Shaping a nanobody against a Trichuris sulfur carrier

The target is the sulfur carrier subunit of molybdopterin synthase from the whipworm Trichuris. The binding site spans several strands and their neighboring loops, with a helix at one edge.

Target sequence: MDVDASTEQSQIFVKLLFFASARELAHCSSVRLPISIQAAHRKLTGGELKAFIVERFPRLTSIAESCLLAVALNYVDTDDSVELYDGVEVALIPPISGG

Starting nanobody: QVQLQESGGGLVQAGGSLRLSCAASGNIGSNFLLGWYRQAPGKEREFVAGIGRKLTRYADSVKGRFTISRDNAKNTVYLQMNSLKPEDTAVYYCAALNLLTMGSYWGQGTQVTVSS

In silico complex, binder last:
Amino acid sequence: MDVDASTEQSQIFVKLLFFASARELAHCSSVRLPISIQAAHRKLTGGELKAFIVERFPRLTSIAESCLLAVALNYVDTDDSVELYDGVEVALIPPISGG
Amino acid sequence: QVQLQESGGGLVQAGGSLRLSCAASGNIGSNFLLGWYRQAPGKEREFVAGIGRKLTRYADSVKGRFTISRDNAKNTVYLQMNSLKPEDTAVYYCAALNLLTMGSYWGQGTQVTVSS
Repeated sequence: MDVDASTEQSQIFVKLLFFASARELAHCSSVRLPISIQAAHRKLTGGELKAFIVERFPRLTSIAESCLLAVALNYVDTDDSVELYDGVEVALIPPISGG
Repeated sequence: QVQLQESGGGLVQAGGSLRLSCAASGNIGSNFLLGWYRQAPGKEREFVAGIGRKLTRYADSVKGRFTISRDNAKNTVYLQMNSLKPEDTAVYYCAALNLLTMGSYWGQGTQVTVSS
């Protein structure tokens, strides 16, 4: 029996977490961010994922280059391949300025 | 609640080694991102090394010289620093980020001074 195409997931939702100044710039501490199934399947790099996030949250542009990225409780470097699935935590962690 | 206490800093000659420890009070289980940051005089605090569930990450300036590790039984995070350079001189801070609660916890810092 063929599965109705309308029941297939066309997107996943990642749980995007904003720490420190990222929270101030995003005006929230967390948000569910939709990502197309095609993008999730493509296995984005950390740099591509960060760019995707900044495209949707342009106010983060000023800190984006310096932000650390973590996916599923692992730090992710610019060239690392990331595994995205529905509900995965994605954290943006800017460096903390000292006084 | 988590409290962090760094130790193991000190004065060392260039090329030497130090091992920093960060003892946590309270549970720093699998829902935490752990890391080391440093702040040199007159500079912004910068990321040095981090360890998540199983993967590590290093700043480019310390790759190949520093190693982060954790001992869950001792509730402790370590930073092994080899081939130290004068530019590594800074106060080193341990950090723990709880991704479930969004809590951030920091130690008071330990001074590392590398003489030329």

Residues are numbered sequentially along each chain, without an antibody numbering scheme. All structures and binding effects here are computed predictions, not laboratory measurements.

At the start, the binder's CDR3 loop rests on target Leu17, Phe19, Leu73 and Ile93, while CDR2 runs alongside target Leu73, Asn74, Tyr75 and Asp77. Each mutant is built from the running best and compared with it. Mutations always refer to the binder.

Problem: Does predicted binding get worse or better with Leu99Phe?

Solution: Better, most likely. In CDR3, Leu99 lies against target Leu17, Phe19 and Leu73. Phenylalanine keeps these partners and also reaches target Glu89 and Ala91, so the broader ring seems to cover this mostly hydrophobic patch more fully. Elsewhere, binder Tyr37 gains a hydrogen bond to target Tyr75. This mutant becomes the running best.

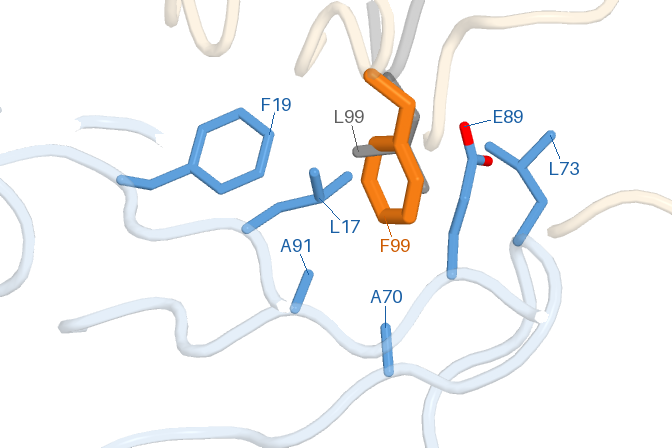
Leu99Phe near target Leu17, Phe19, Leu73, Glu89 and Ala91, with the old side chain gray, the new one orange and target residues blue. These views use one predicted model apiece and draw its polar contacts as dashes; the discussion ignores those that don't recur across predictions.

Problem: Does Phe99Gly strengthen binding to the target?

Solution: No, predicted binding gets weaker. With no side chain, glycine only grazes target Leu17, Phe19 and Leu73 and loses Glu89 and Ala91. A new salt bridge from binder Arg53 to target Glu89 apparently cannot make up for the uncovered patch.

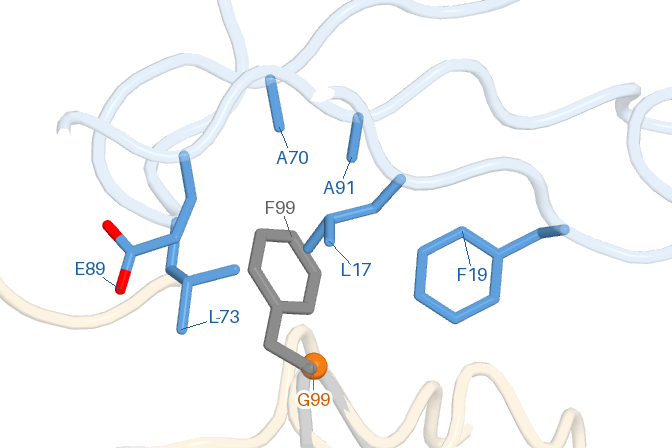
Phe99Gly beside target Leu17, Phe19, Leu73, Glu89 and Ala91.

Problem: How would Phe99Tyr/Ser104Ile change the interaction?

Solution: It would likely weaken it. Tyr99 hydrogen-bonds to the backbone of target Ala70, Leu73 and Glu89 but loses Phe19. Ile104, also in CDR3, settles against target Phe19 and Ile96, where serine made little contact. Burying a hydroxyl may cost more than its bonds repay, though either mutation could be responsible.

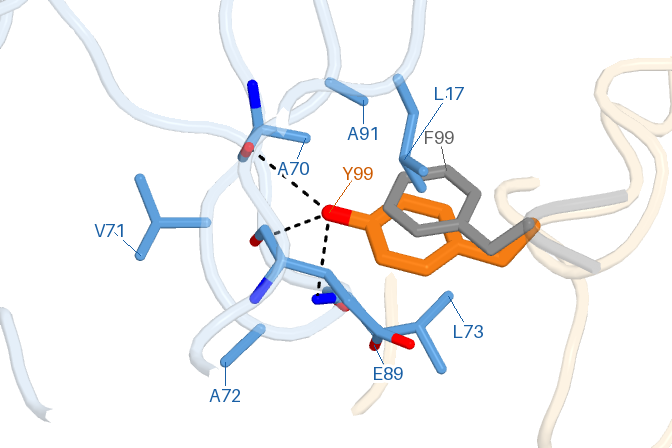
Phe99Tyr among target Leu17, Ala70, Leu73, Glu89 and Ala91.

Problem: Does Asn31Leu weaken or strengthen binding?

Solution: It is predicted to weaken it sharply. This CDR1 position only brushes target Leu73 with either side chain. Binder Tyr37 loses its contacts with target Tyr75 and Pro95, hinting at a shifted pose, but the local contacts do not explain so large a drop.

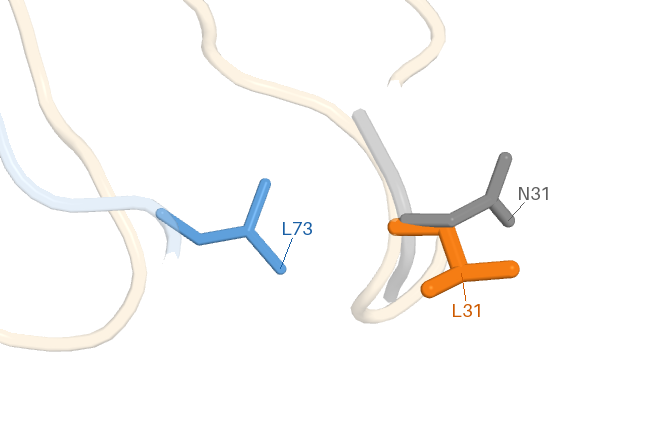
Asn31Leu near target Leu73.

Problem: Could Gly52Tyr/Lys54His/Phe99Met boost affinity?

Solution: No, it likely reduces it greatly, and the binder cannot be placed reliably on the target. Beforehand, CDR2's Gly52 sits near target Leu73 and Asn74, the Lys54 backbone bonds to Asn74, and Phe99 covers the hydrophobic patch. Crowding by tyrosine is plausible, but the effects cannot be separated.

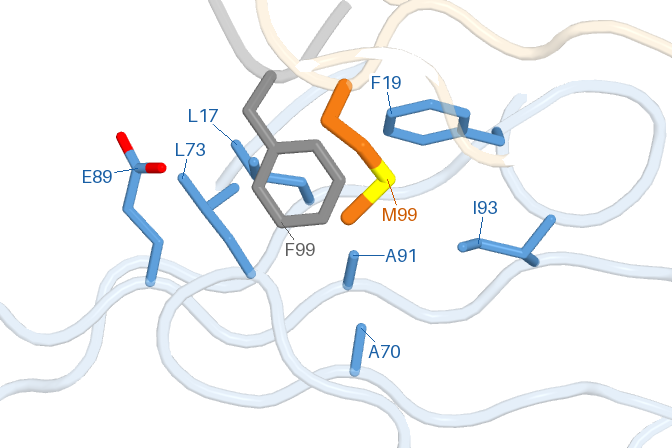
Phe99Met with target Leu17, Phe19, Leu73, Ala91 and Ile93.

Problem: Is binding expected to get worse or better with Phe32Leu?

Solution: Worse, most likely. Neither side chain at this CDR1 position does more than skim target Leu73, yet binder Tyr37 loses target Leu68, Tyr75 and Pro95. Perhaps the aromatic ring supports the binder's own loop shape.

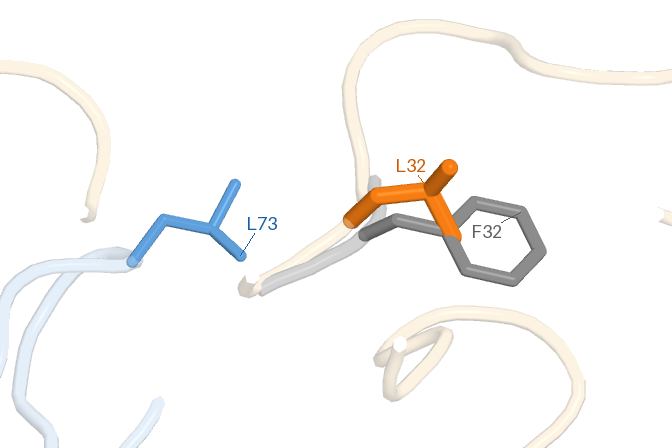
Phe32Leu near target Leu73.

Problem: Does Leu55Pro strengthen binding?

Solution: No, modelled binding gets weaker. Leu55 in CDR2 leans on target Asn74 and bonds to it through its backbone, whereas proline keeps no lasting contact. Proline has no backbone NH to donate and restricts the loop's shape, either of which could explain the loss.

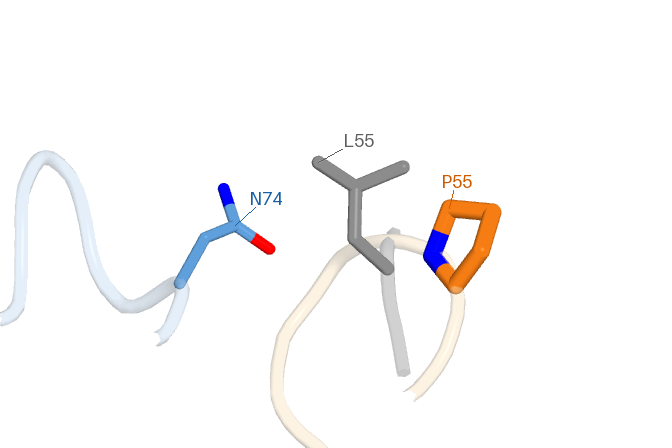
Leu55Pro beside target Asn74.

Problem: How would Met102Trp change the interaction?

Solution: It would likely weaken it considerably. Met102 in CDR3 touches target Leu17, Phe19 and Ser29, and its backbone bonds to target Arg23. Tryptophan adds contact with target Ser30 and a bond to the Ser29 backbone, but the Arg23 bond disappears. The bulky ring may push the loop out of position.

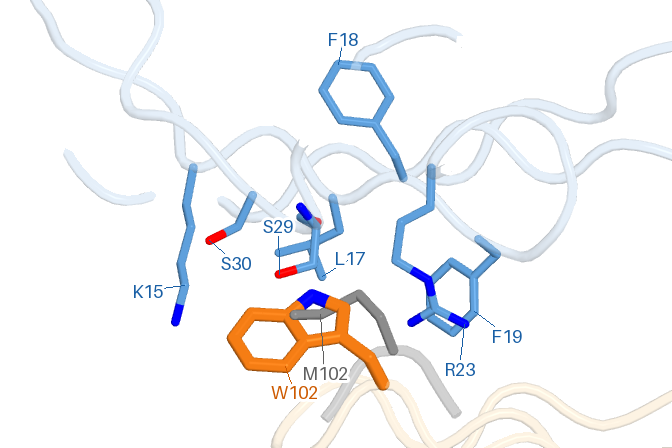
Met102Trp among target Leu17, Phe19, Arg23, Ser29 and Ser30.

Problem: Does Gly35Arg/Gly52Lys/Arg57Leu weaken or strengthen binding?

Solution: It weakens predicted binding severely, and no trustworthy pose emerges. In the running best, Gly35 of CDR1 lies near target Tyr75, Gly52 near Leu73 and Asn74, and Arg57 of CDR2 rests on Tyr75. Long, charged side chains may not fit where the glycines sit, though no single mutation can be blamed.

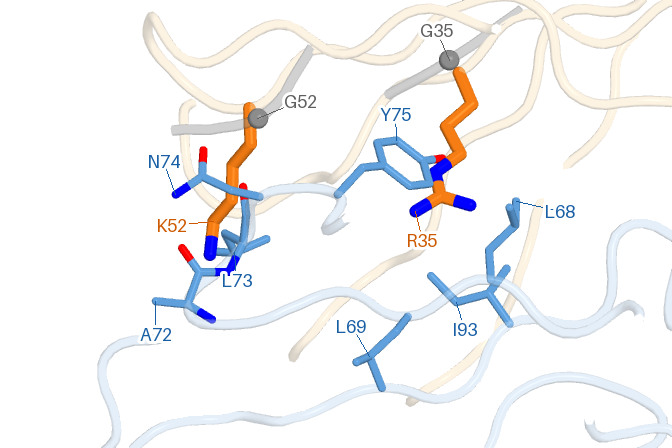
Gly52Lys and Gly35Arg laid onto the earlier design's pose, near target Leu68, Leu73, Asn74 and Tyr75.

Problem: Could Leu55Arg/Met102Val boost affinity?

Solution: Yes, it likely does. Arg55 preserves leucine's contacts with target Asn74 and adds a salt bridge to target Asp80. The compact Val102 retains methionine's partners, including the backbone bond to target Arg23, and also touches Phe18. Either or both may help, and both are carried into the new running best.

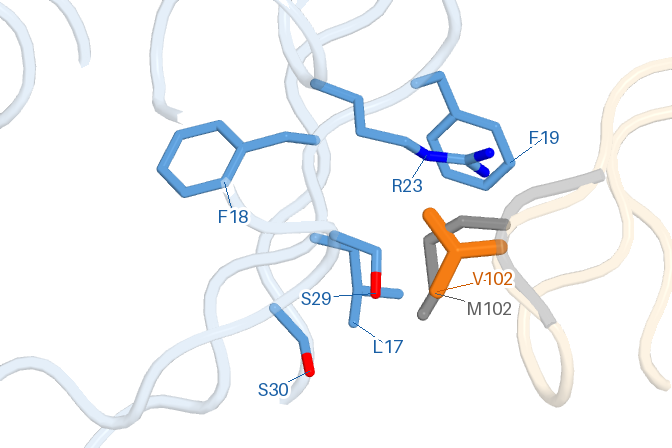
Met102Val among target Leu17, Phe18, Phe19, Arg23 and Ser29.

Problem: Does predicted binding get worse or better with Arg57Lys?

Solution: Most likely neither. Like arginine, lysine lies against target Tyr75 and forms a salt bridge with Asp77, while trading close packing on Asp77 for Leu68. Either positive side chain seems to serve, and the running best keeps arginine.

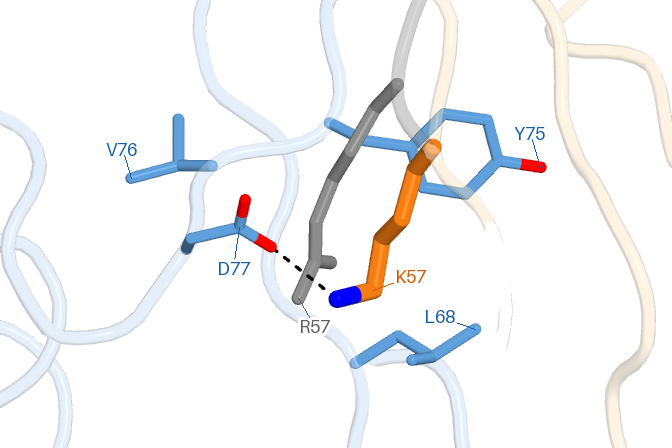
Arg57Lys beside target Leu68, Tyr75 and Asp77.

Problem: Does Phe99Asp strengthen binding?

Solution: No, predicted binding gets much weaker. Of the ring's partners, aspartate packs only against target Leu73. It also brings a negative charge close to target Glu89, so repulsion probably compounds the loss of hydrophobic contact.

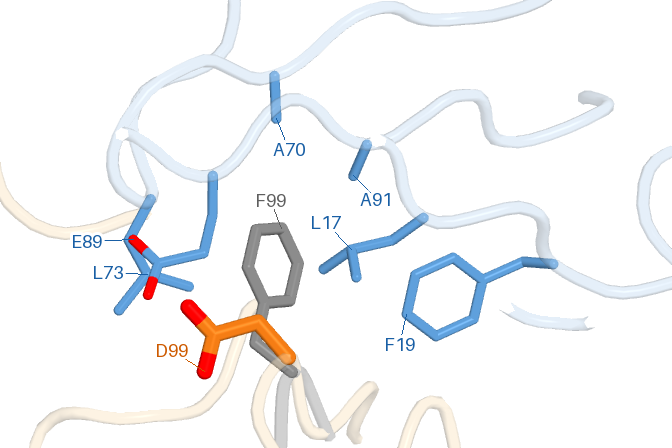
Phe99Asp near target Leu17, Phe19, Leu73 and Glu89.

Problem: How would Ser30Val/Phe99Leu change the interaction?

Solution: It would likely weaken it a great deal. Position 30 in CDR1 stays at the fringe of target Leu73, while Leu99 holds Leu17, Phe19 and Leu73 but gives up Glu89 and Ala91. This agrees with the earlier preference for phenylalanine over leucine, although Val30 may contribute.

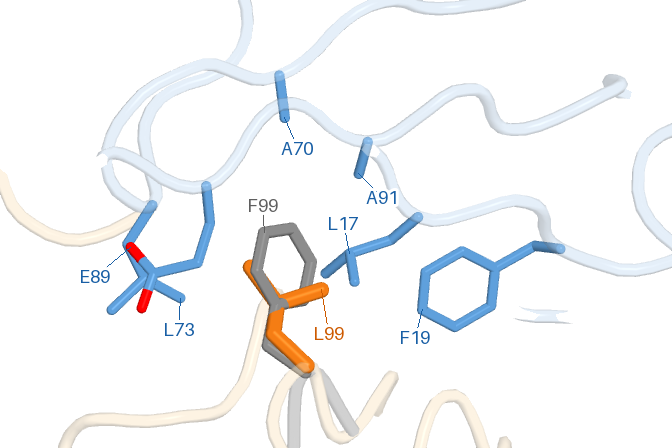
Phe99Leu with target Leu17, Phe19, Leu73, Glu89 and Ala91.

Problem: Does Gly50Ile weaken or strengthen binding?

Solution: It weakens it heavily, by prediction. Gly50 in CDR2 sits just off target Tyr75. Isoleucine gains contact with target Leu68, but binder Leu33 and Phe47 both lose Tyr75. Glycine probably leaves the room that this tyrosine needs to nestle against the binder.

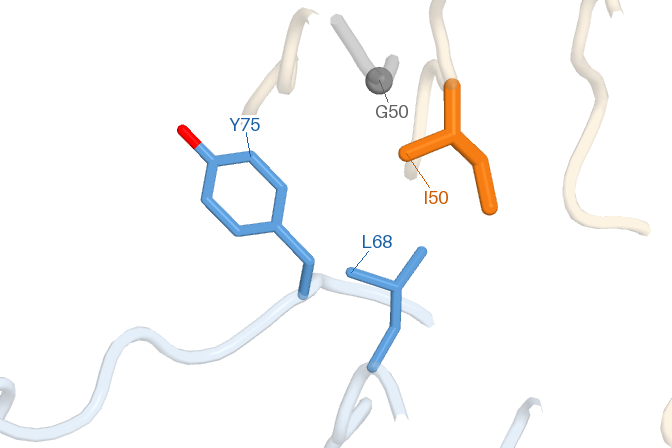
Gly50Ile near target Leu68 and Tyr75.

Problem: Could Gly52Ser/Arg53Met/Phe99Val boost affinity?

Solution: No, it likely reduces it substantially. Ser52 adds hydrogen bonds to target Asn74 and the Tyr75 backbone. However, Met53 loses arginine's packing and backbone pairing with target Leu73, and Val99 no longer reaches Leu17, Phe19 or Ala91. The losses appear to outweigh the new bonds, with each mutation's share unknown.

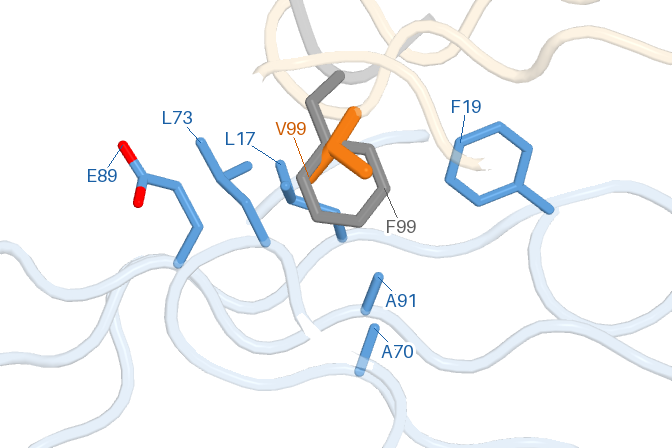
Phe99Val with target Leu17, Phe19, Leu73, Glu89 and Ala91.

Problem: Is binding expected to get worse or better with Arg53Lys?

Solution: Most likely neither. In CDR2, lysine reproduces arginine's packing on target Leu73 and its backbone bonds to Leu73 and Asn74. Those bonds do not use the side chain's tip, which may explain the tolerance. Arginine stays.

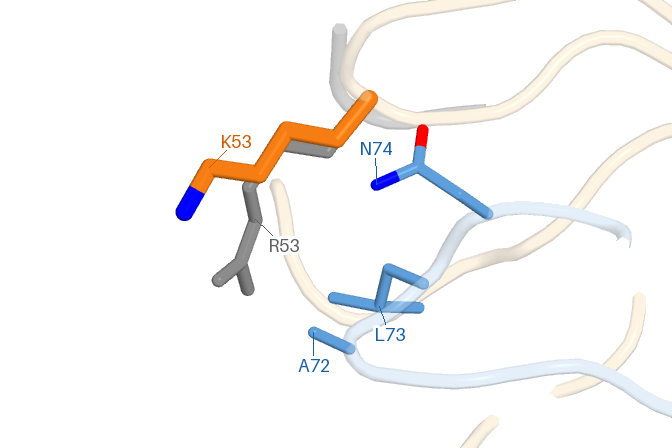
Arg53Lys beside target Ala72, Leu73 and Asn74.

Problem: Does Phe32Tyr/Arg57Lys/Leu97Phe strengthen binding?

Solution: Yes, it is predicted to. Tyr32 remains at the margin of target Leu73, Lys57 keeps Tyr75 and the Asp77 salt bridge, and Phe97 in CDR3 meets target Phe19 and Ile93, as leucine did. Arg57Lys alone changed little, which points toward the aromatic mutations, but the contacts do not reveal the cause. All three are kept.

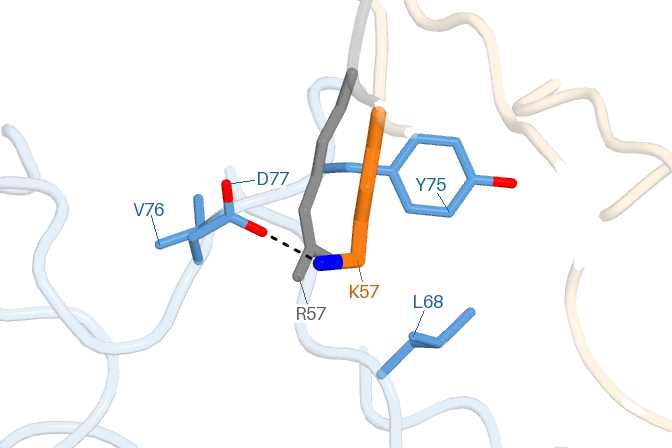
Arg57Lys with target Leu68, Tyr75 and Asp77.

That mutant is the overall best. It carries Phe32Tyr/Leu55Arg/Arg57Lys/Leu97Phe/Leu99Phe/Met102Val and is predicted to bind far better than the starting nanobody, with a confidently modelled interface.

Final sequence: QVQLQESGGGLVQAGGSLRLSCAASGNIGSNYLLGWYRQAPGKEREFVAGIGRKRTKYADSVKGRFTISRDNAKNTVYLQMNSLKPEDTAVYYCAAFNFLTVGSYWGQGTQVTVSS

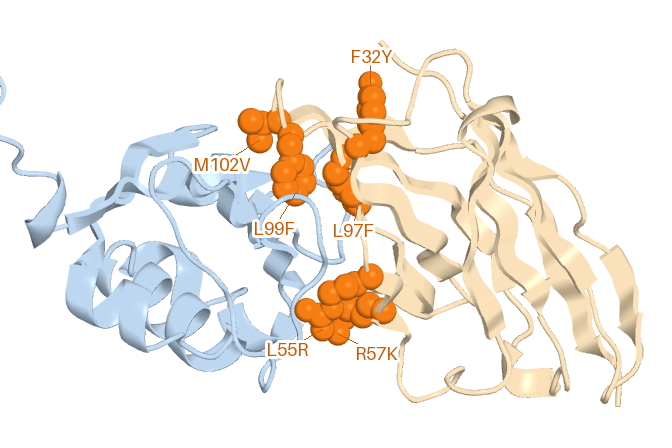
The whole final complex, with the target pale blue, the binder pale orange and side chains that differ from the start as orange spheres.

The predictions favor a binder that covers the target's hydrophobic patch with CDR3. Phenylalanine at binder position 99 has the clearest support, spanning target Leu17, Phe19, Leu73, Glu89 and Ala91. Beside it, the best design has phenylalanine at 97 against target Phe19 and Ile93, and a compact valine at 102 that preserves the backbone bond to target Arg23.

In CDR2, they favor backbone bonds from binder positions 53 to 55 to target Leu73 and Asn74, along with positive side chains facing the target's aspartates: arginine at 55 for Asp80, and lysine or arginine at 57 for Asp77. Either also suits position 53. Binder Leu33 and Phe47 pack against target Tyr75, apparently helped by glycine at 50.

The predictions argue against a small or acidic residue at binder position 99, tryptophan at 102, proline at 55 and isoleucine at 50, and more tentatively against replacing Gly35 or Gly52. They also favor keeping Asn31 and an aromatic ring at 32, even though both make little contact with the target.